# Reshaping a minibinder's interface with a LuxR-type domain

A tyrosine, with its broad aromatic ring, stands out at this site on an HTH LuxR-type domain-containing protein from Actinomycetes. Beside it lies a patch of valines bordered by polar and charged residues.

Target sequence: MTRRVIHRFPRTPQGRSAAARATERLTEREAEVLRLVARGPSNAELAAELHLSEATVKTHLTRVSTNLDLRDRVQAVVFAYEHGLVTPGATD

Starting binder sequence: MPPLSKKTNKKIIKKLKKLEKKAKKFGLGKIAKKVDRLIKKMEKAPLSADAAMRDVHRILRGVIAAKVSKKDRQELLDVIAEIVDLISNN

Structure prediction before any mutation:
Amino acid sequence: MTRRVIHRFPRTPQGRSAAARATERLTEREAEVLRLVARGPSNAELAAELHLSEATVKTHLTRVSTNLDLRDRVQAVVFAYEHGLVTPGATD
Amino acid sequence: MPPLSKKTNKKIIKKLKKLEKKAKKFGLGKIAKKVDRLIKKMEKAPLSADAAMRDVHRILRGVIAAKVSKKDRQELLDVIAEIVDLISNN
Repeated sequence: MTRRVIHRFPRTPQGRSAAARATERLTEREAEVLRLVARGPSNAELAAELHLSEATVKTHLTRVSTNLDLRDRVQAVVFAYEHGLVTPGATD
Repeated sequence: MPPLSKKTNKKIIKKLKKLEKKAKKFGLGKIAKKVDRLIKKMEKAPLSADAAMRDVHRILRGVIAAKVSKKDRQELLDVIAEIVDLISNN
């Protein structure tokens, strides 16, 4: 075997964004929910946008918090902002 | 959407008054004004859970963006988390 290990790609860690590193433990759906919840929609609004039930949205929010070892929804929103998943809104 | 119960609405107002006081203490006048506007709105009549969450989340965004120490920010975030819990468990 010549080299299956084509770690050729010294894909340096610098090639991955802080956002990508921060969300590695989340499924794609969980990361989407996290980015959207940080922008301020209610669970009902999230459910409508994602074509999910509110119960499913709540389950995703719980899993996001657990997977990131965060205490609650507020800490998940803070996490999203600190890691560049969202930019703070300019308007109120 | 049904409004929050009168009991829950009153508990949230109490926490919002605490939040406003801390925001003023930390020099966050704009945030304190947003909190005061929400207090006054809820004193007139209880909001729905969705309306209350939207207003609280707008305040939360301001706190996240605020130029304060991590310690001061965390004090504000802890009060906001109590409020979010009250809205969620109405």

The 90-residue minibinder uses helices 3 and 4 to cover that tyrosine, Y81, and the target's V74, V77 and V78. All structures and outcomes here come from computation, with none measured. Each trial makes replacements in the baseline, the best design so far.

## Trial 1: R61V

R61V is flagged as a predicted affinity gain and enters the baseline. On helix 3, the arginine hydrogen-bonds to the target's R39 backbone, pairs with its D92 and rests against its Y81. Valine keeps only the Y81 contact, suggesting that compact nonpolar packing is enough here.

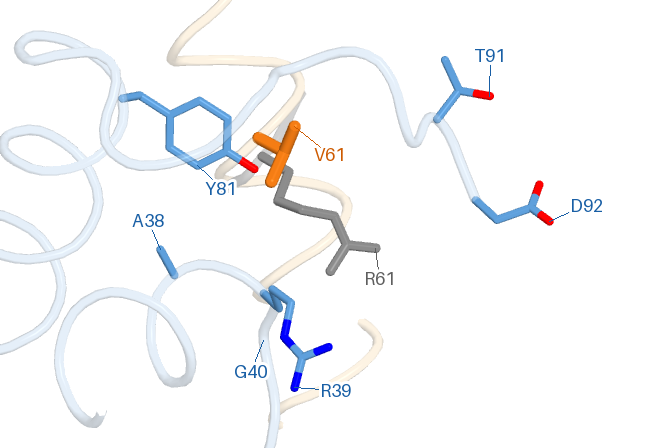
R61V, with the old side chain gray, the new one orange and target residues, including R39, Y81 and D92, blue. Each close-up shows one of several predicted models, with close polar atoms joined by dashes; the text counts only contacts that most of the models share.

## Trial 2: S88E

With S88E, the complex is predicted to form about as readily. The helix 4 serine has no consistent partner, whereas glutamate forms a salt bridge with target R73, which binder M53 now also touches. These additions bring no clear benefit, so the baseline stands.

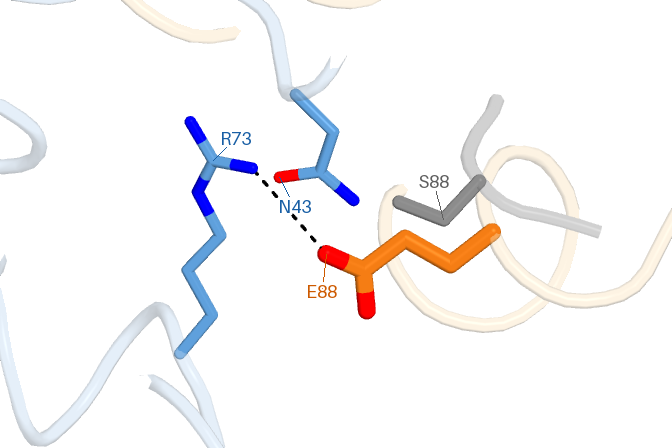
S88E beside target N43 and R73.

## Trial 3: K67P and L77F

The computed consequence of K67P with L77F is little difference, and neither is kept. Loop position 67 stays off the target. On helix 4, phenylalanine covers target V74 and V78 as leucine does, while binder I64 loses touch with target V77.

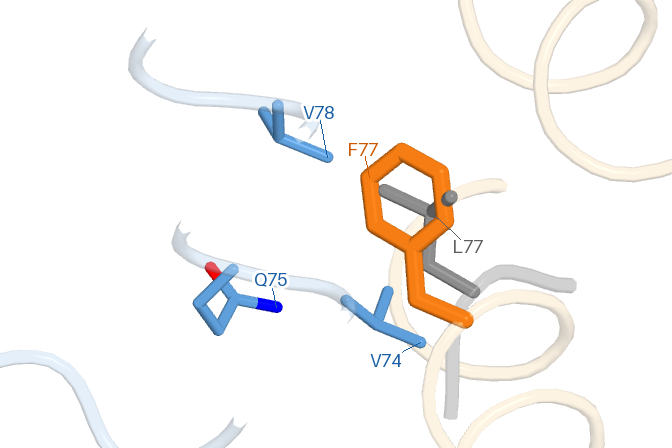
L77F with target V74, Q75 and V78.

## Trial 4: H57Y and I64K

H57Y with I64K is expected to weaken binding greatly, and both are discarded. In the baseline's helix 3, H57 hydrogen-bonds to the target's A38 backbone, and I64 lies against target V77, V78 and Y81. The variant cannot be placed reliably. A bulkier ring or a charge on the nonpolar patch could be responsible.

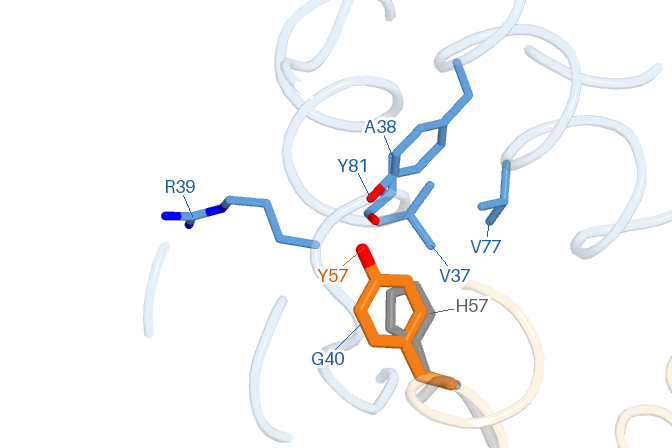
H57Y, overlaid on the baseline pose, near target A38, R39 and G40.

## Trial 5: L77R and D78Y

The L77R, D78Y variant's predicted affinity decreases, so the baseline stays. Arginine reaches target E82 and still touches V78, but leaves V74. Tyrosine gives up the aspartate's salt bridge to target R71, and binder I64 loses target V77. The new charge pair apparently cannot offset these losses.

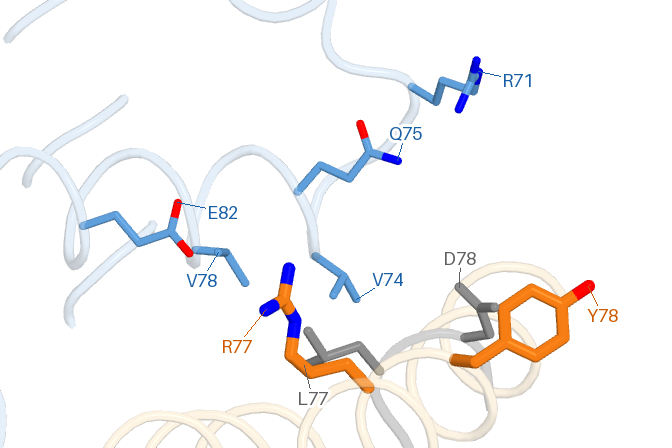
L77R and D78Y with target R71, V74, V78 and E82.

## Trial 6: V84I

V84I registers as neutral for predicted affinity and is not kept. Valine on helix 4 sits against target V74, while isoleucine, although larger, only grazes it.

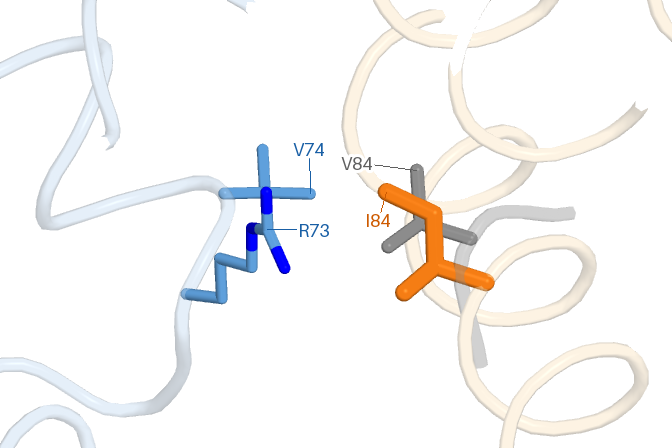
V84I beside target R73 and V74.

## Trial 7: H57S and V61I

If the binder takes H57S and V61I, the complex is expected to form far less readily, so both are dropped. Baseline H57 nestles against target A38, R39 and G40, and V61 against target Y81, but the variant has no dependable placement. Serine may be too short to replace histidine, though neither replacement is tested alone.

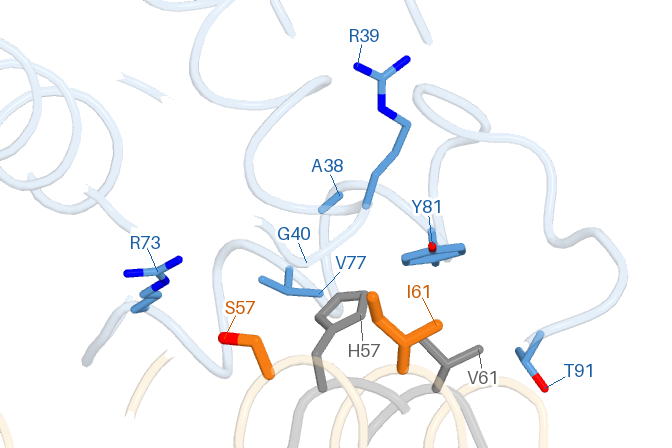
H57S and V61I with target A38, R39, G40 and Y81.

## Trial 8: A81Q

For A81Q, the modelled result is a loss in binding, and alanine stays. Its methyl group on helix 4 meets target V74, whereas glutamine hydrogen-bonds to target D72 instead. A small nonpolar contact seems worth more here than the polar one.

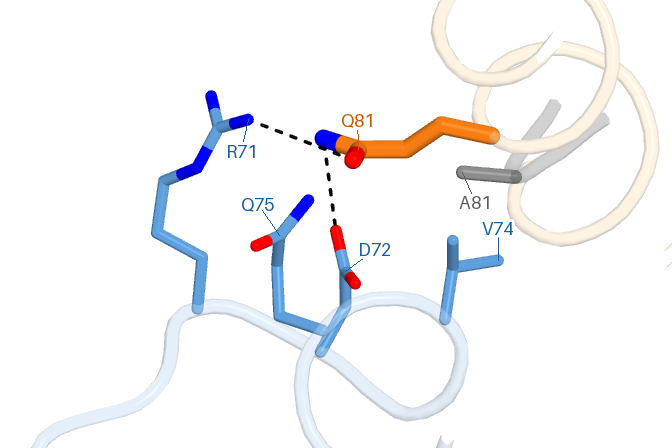
A81Q near target D72 and V74.

## Trial 9: I64V and D78E

I64V with D78E is expected to weaken binding, and neither is kept. Valine retains target Y81 but loses V77 and V78, and glutamate fails to preserve the bridge to target R71. Binder L77 also loses target V74, while binder H57 gains target V77. Both replacements conserve chemistry, so length probably matters at one or both positions.

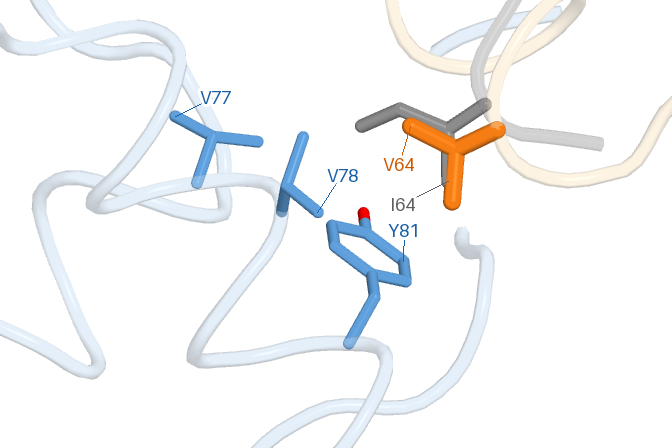
I64V with target V77, V78 and Y81.

## Trial 10: K6L, D50N and A65H

The K6L, D50N, A65H variant's predicted affinity increases, making it the baseline. On helix 3, asparagine keeps the aspartate's hydrogen bond to target S42 while removing a negative charge beside target E45. Histidine reaches target Y81, which alanine does not. Either could explain the gain, while position 6 on helix 1 stays out of contact.

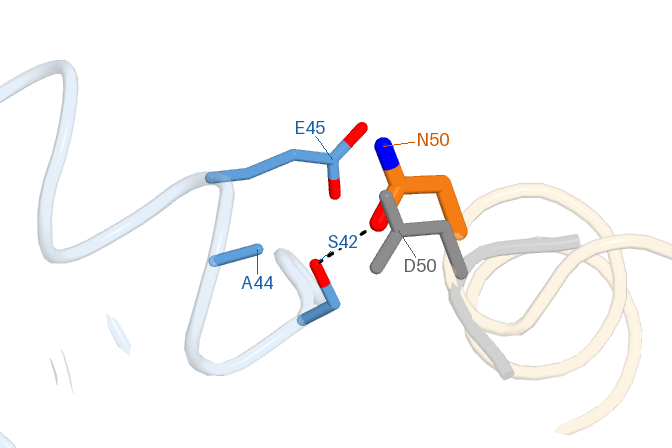
D50N beside target S42, A44 and E45.

## Trial 11: L4M and S88E

L4M with S88E is flagged as a computed affinity gain, and both carry forward. Loop position 4 has no lasting contact. Serine 88 only brushes target N43 and K58, whereas glutamate bridges to target R73, lies against S42 and hydrogen-bonds to the backbone and side chain of N43.

S88E alone is neutral in trial 2. Its richer contacts in this baseline may explain the difference, but L4M could contribute.

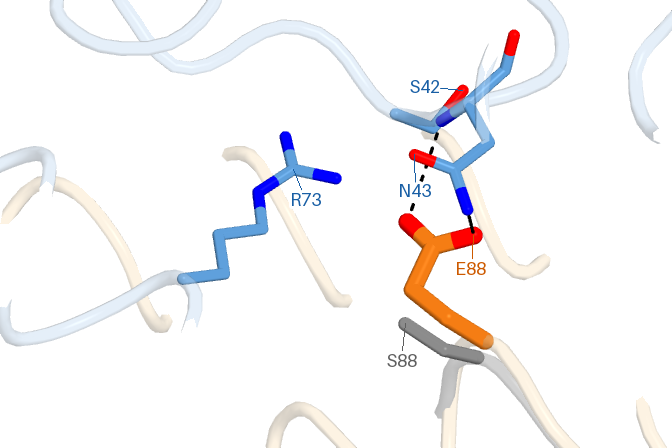
S88E with target S42, N43 and R73.

## Trial 12: D55N

With D55N, the modelled complex forms about as readily, and the baseline is unchanged. Neither side chain at this helix 3 position engages the target.

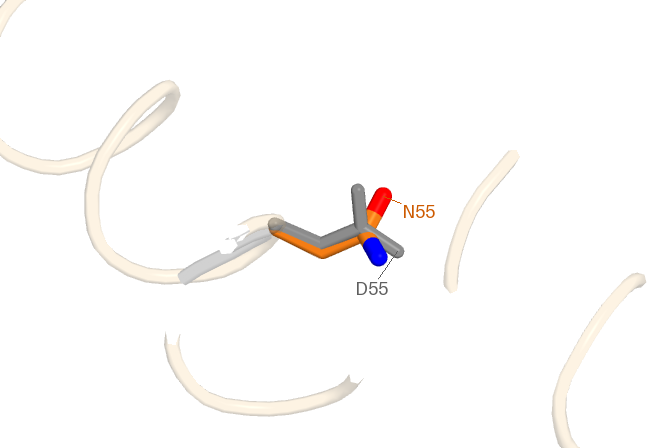
D55N, with no target residue near enough to draw.

## Trial 13: G29K and E88Q

The predicted consequence of G29K with E88Q is weaker binding, so both are dropped. Position 29 on helix 2 stays off the interface. Glutamine keeps the hydrogen bonds to target N43 but loses the R73 salt bridge and S42 contact, suggesting that the negative charge helps in this baseline.

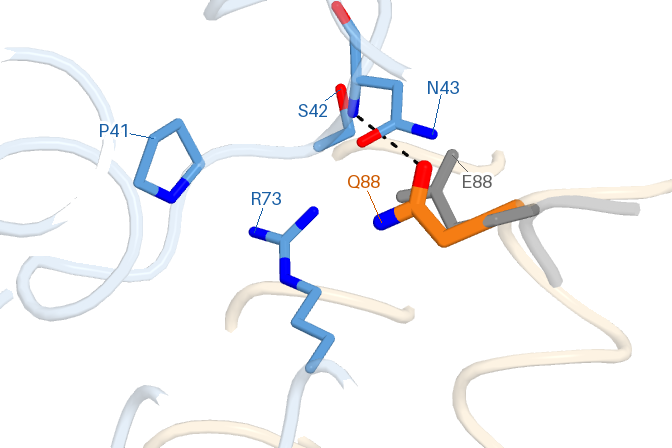
E88Q near target S42, N43 and R73.

## Trial 14: M53Q

M53Q is expected to leave binding much as it is, and methionine stays. Both side chains reach from helix 3 to target S42, a contact that seems to tolerate added polarity.

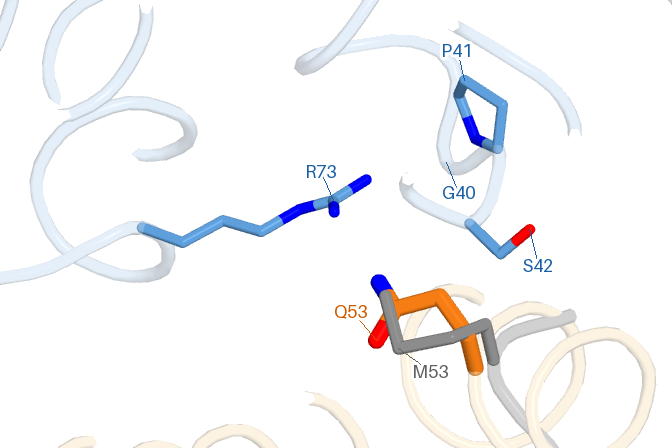
M53Q with target P41, S42 and R73.

## Trial 15: G62S

The G62S variant's predicted affinity is roughly maintained, and it is not adopted. Although it follows binder V61 on helix 3, position 62 has no regular target partner as either glycine or serine.

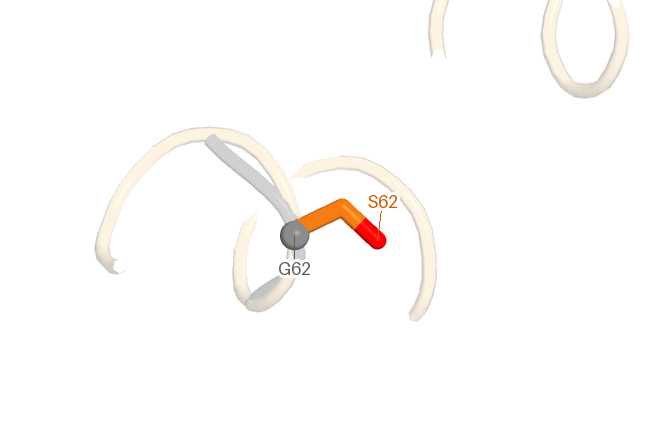
G62S, with no target residue within drawing range.

## Trial 16: I31V and A49K

I31V with A49K registers as a predicted affinity gain, and both join the baseline. Position 31 on helix 2 remains out of contact. On helix 3, alanine merely skims target S42, while lysine forms a salt bridge with target E54. That pairing is the likelier cause, even as binder E88 loses its hydrogen bond to the side chain of target N43.

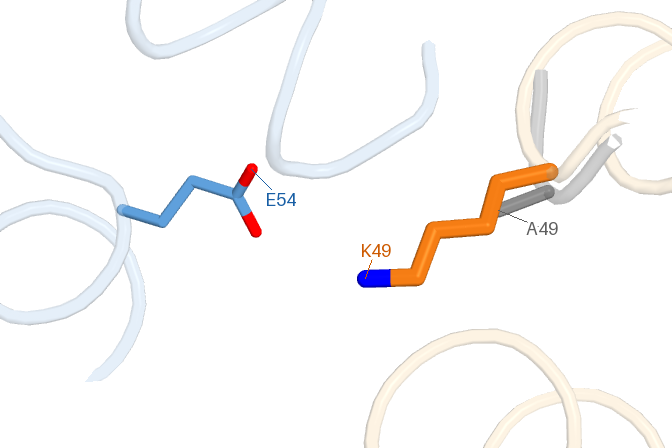
A49K beside target E54.

## Trial 17: I64V and E88R

Given I64V and E88R, the complex is predicted to form far less readily, so the baseline stands. Valine loses target V78. Arginine abandons target S42, N43 and R73, pairing with D72 close to the positive R71. The binder shifts, and its K49 salt bridge, H57 hydrogen bond and H65 packing disappear. Charge reversal may compound the poorer packing.

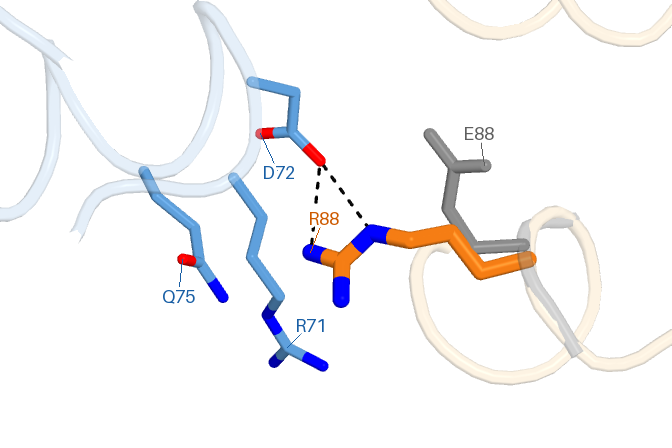
E88R near target R71, D72 and Q75, with the old binder overlaid on the new pose.

## Trial 18: H57Q and V84Y

H57Q with V84Y is expected to weaken binding sharply, and neither is kept. Glutamine preserves histidine's contacts, and tyrosine presses on target R73 and V74, which valine now hardly reaches. However, binder K49 loses target E54, and binder E88 no longer nestles against target S42 and N43. The bulky ring may disturb its surroundings, though its effect is not isolated.

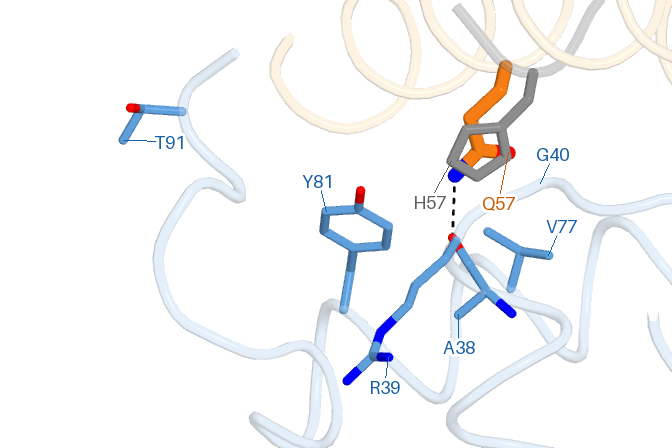
H57Q with target A38, R39 and G40.

## Trial 19: M1V, D78G and A81L

The M1V, D78G, A81L variant's computed affinity decreases, and it is set aside. The binder's first residue loses a faint contact with target A44, and glycine removes the bridge to target R71. Leucine touches target D72 as well as V74. Binder V84 gains target R73, but binder L60 and N89 lose target V74 and K58, respectively. Lost charge pairing and crowding are both plausible causes.

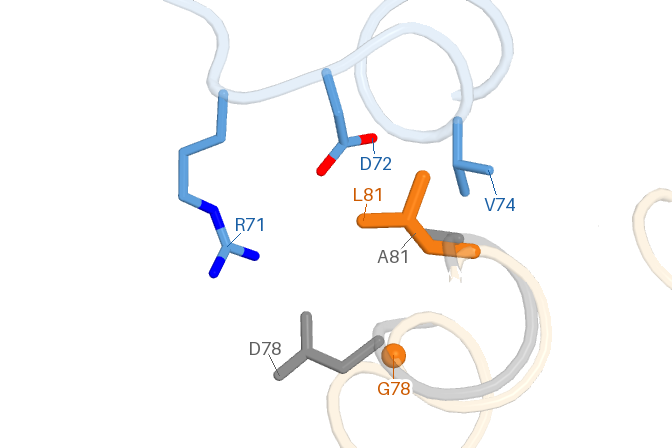
A81L and D78G with target R71, D72 and V74.

## The resulting design

The best design comes from trial 16 and carries L4M, K6L, I31V, A49K, D50N, R61V, A65H and S88E. It is predicted to bind far better than the start, with a confidently modelled interface.

Final sequence: MPPMSLKTNKKIIKKLKKLEKKAKKFGLGKVAKKVDRLIKKMEKAPLSKNAAMRDVHRILVGVIHAKVSKKDRQELLDVIAEIVDLIENN

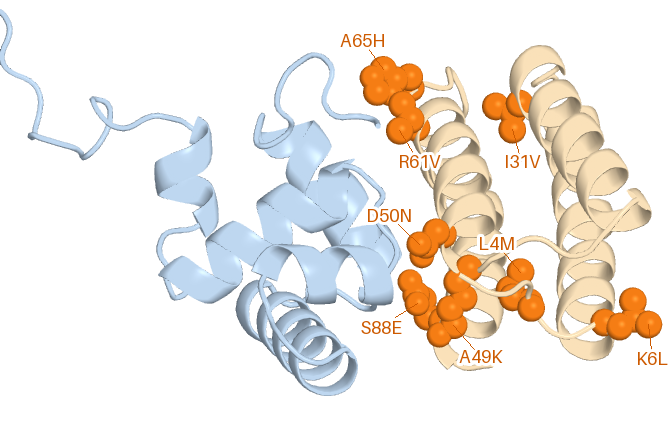
The final complex, with the target pale blue, the binder pale orange and side chains that differ from the start as orange spheres.

## What this target wants

The predictions favor a nonpolar center, with binder L60, V61, I64, L77 and a small A81 covering the target's valines and Y81. Binder H65 also meets that ring, and H57 hydrogen-bonds to the target's A38 backbone.

Around the rim, they favor complementary charges: binder K49, R54, D78 and E88 pair with target E54, E45, R71 and R73, respectively. A neutral hydrogen-bonding side chain suits binder position 50, beside target S42 and E45.

They disfavor variants that replace binder H57 or D78, shorten or charge I64, charge L77, enlarge A81, put a large ring at 84 or remove E88's negative charge. Apart from A81Q, these warnings come from combined replacements, so each position's share remains uncertain.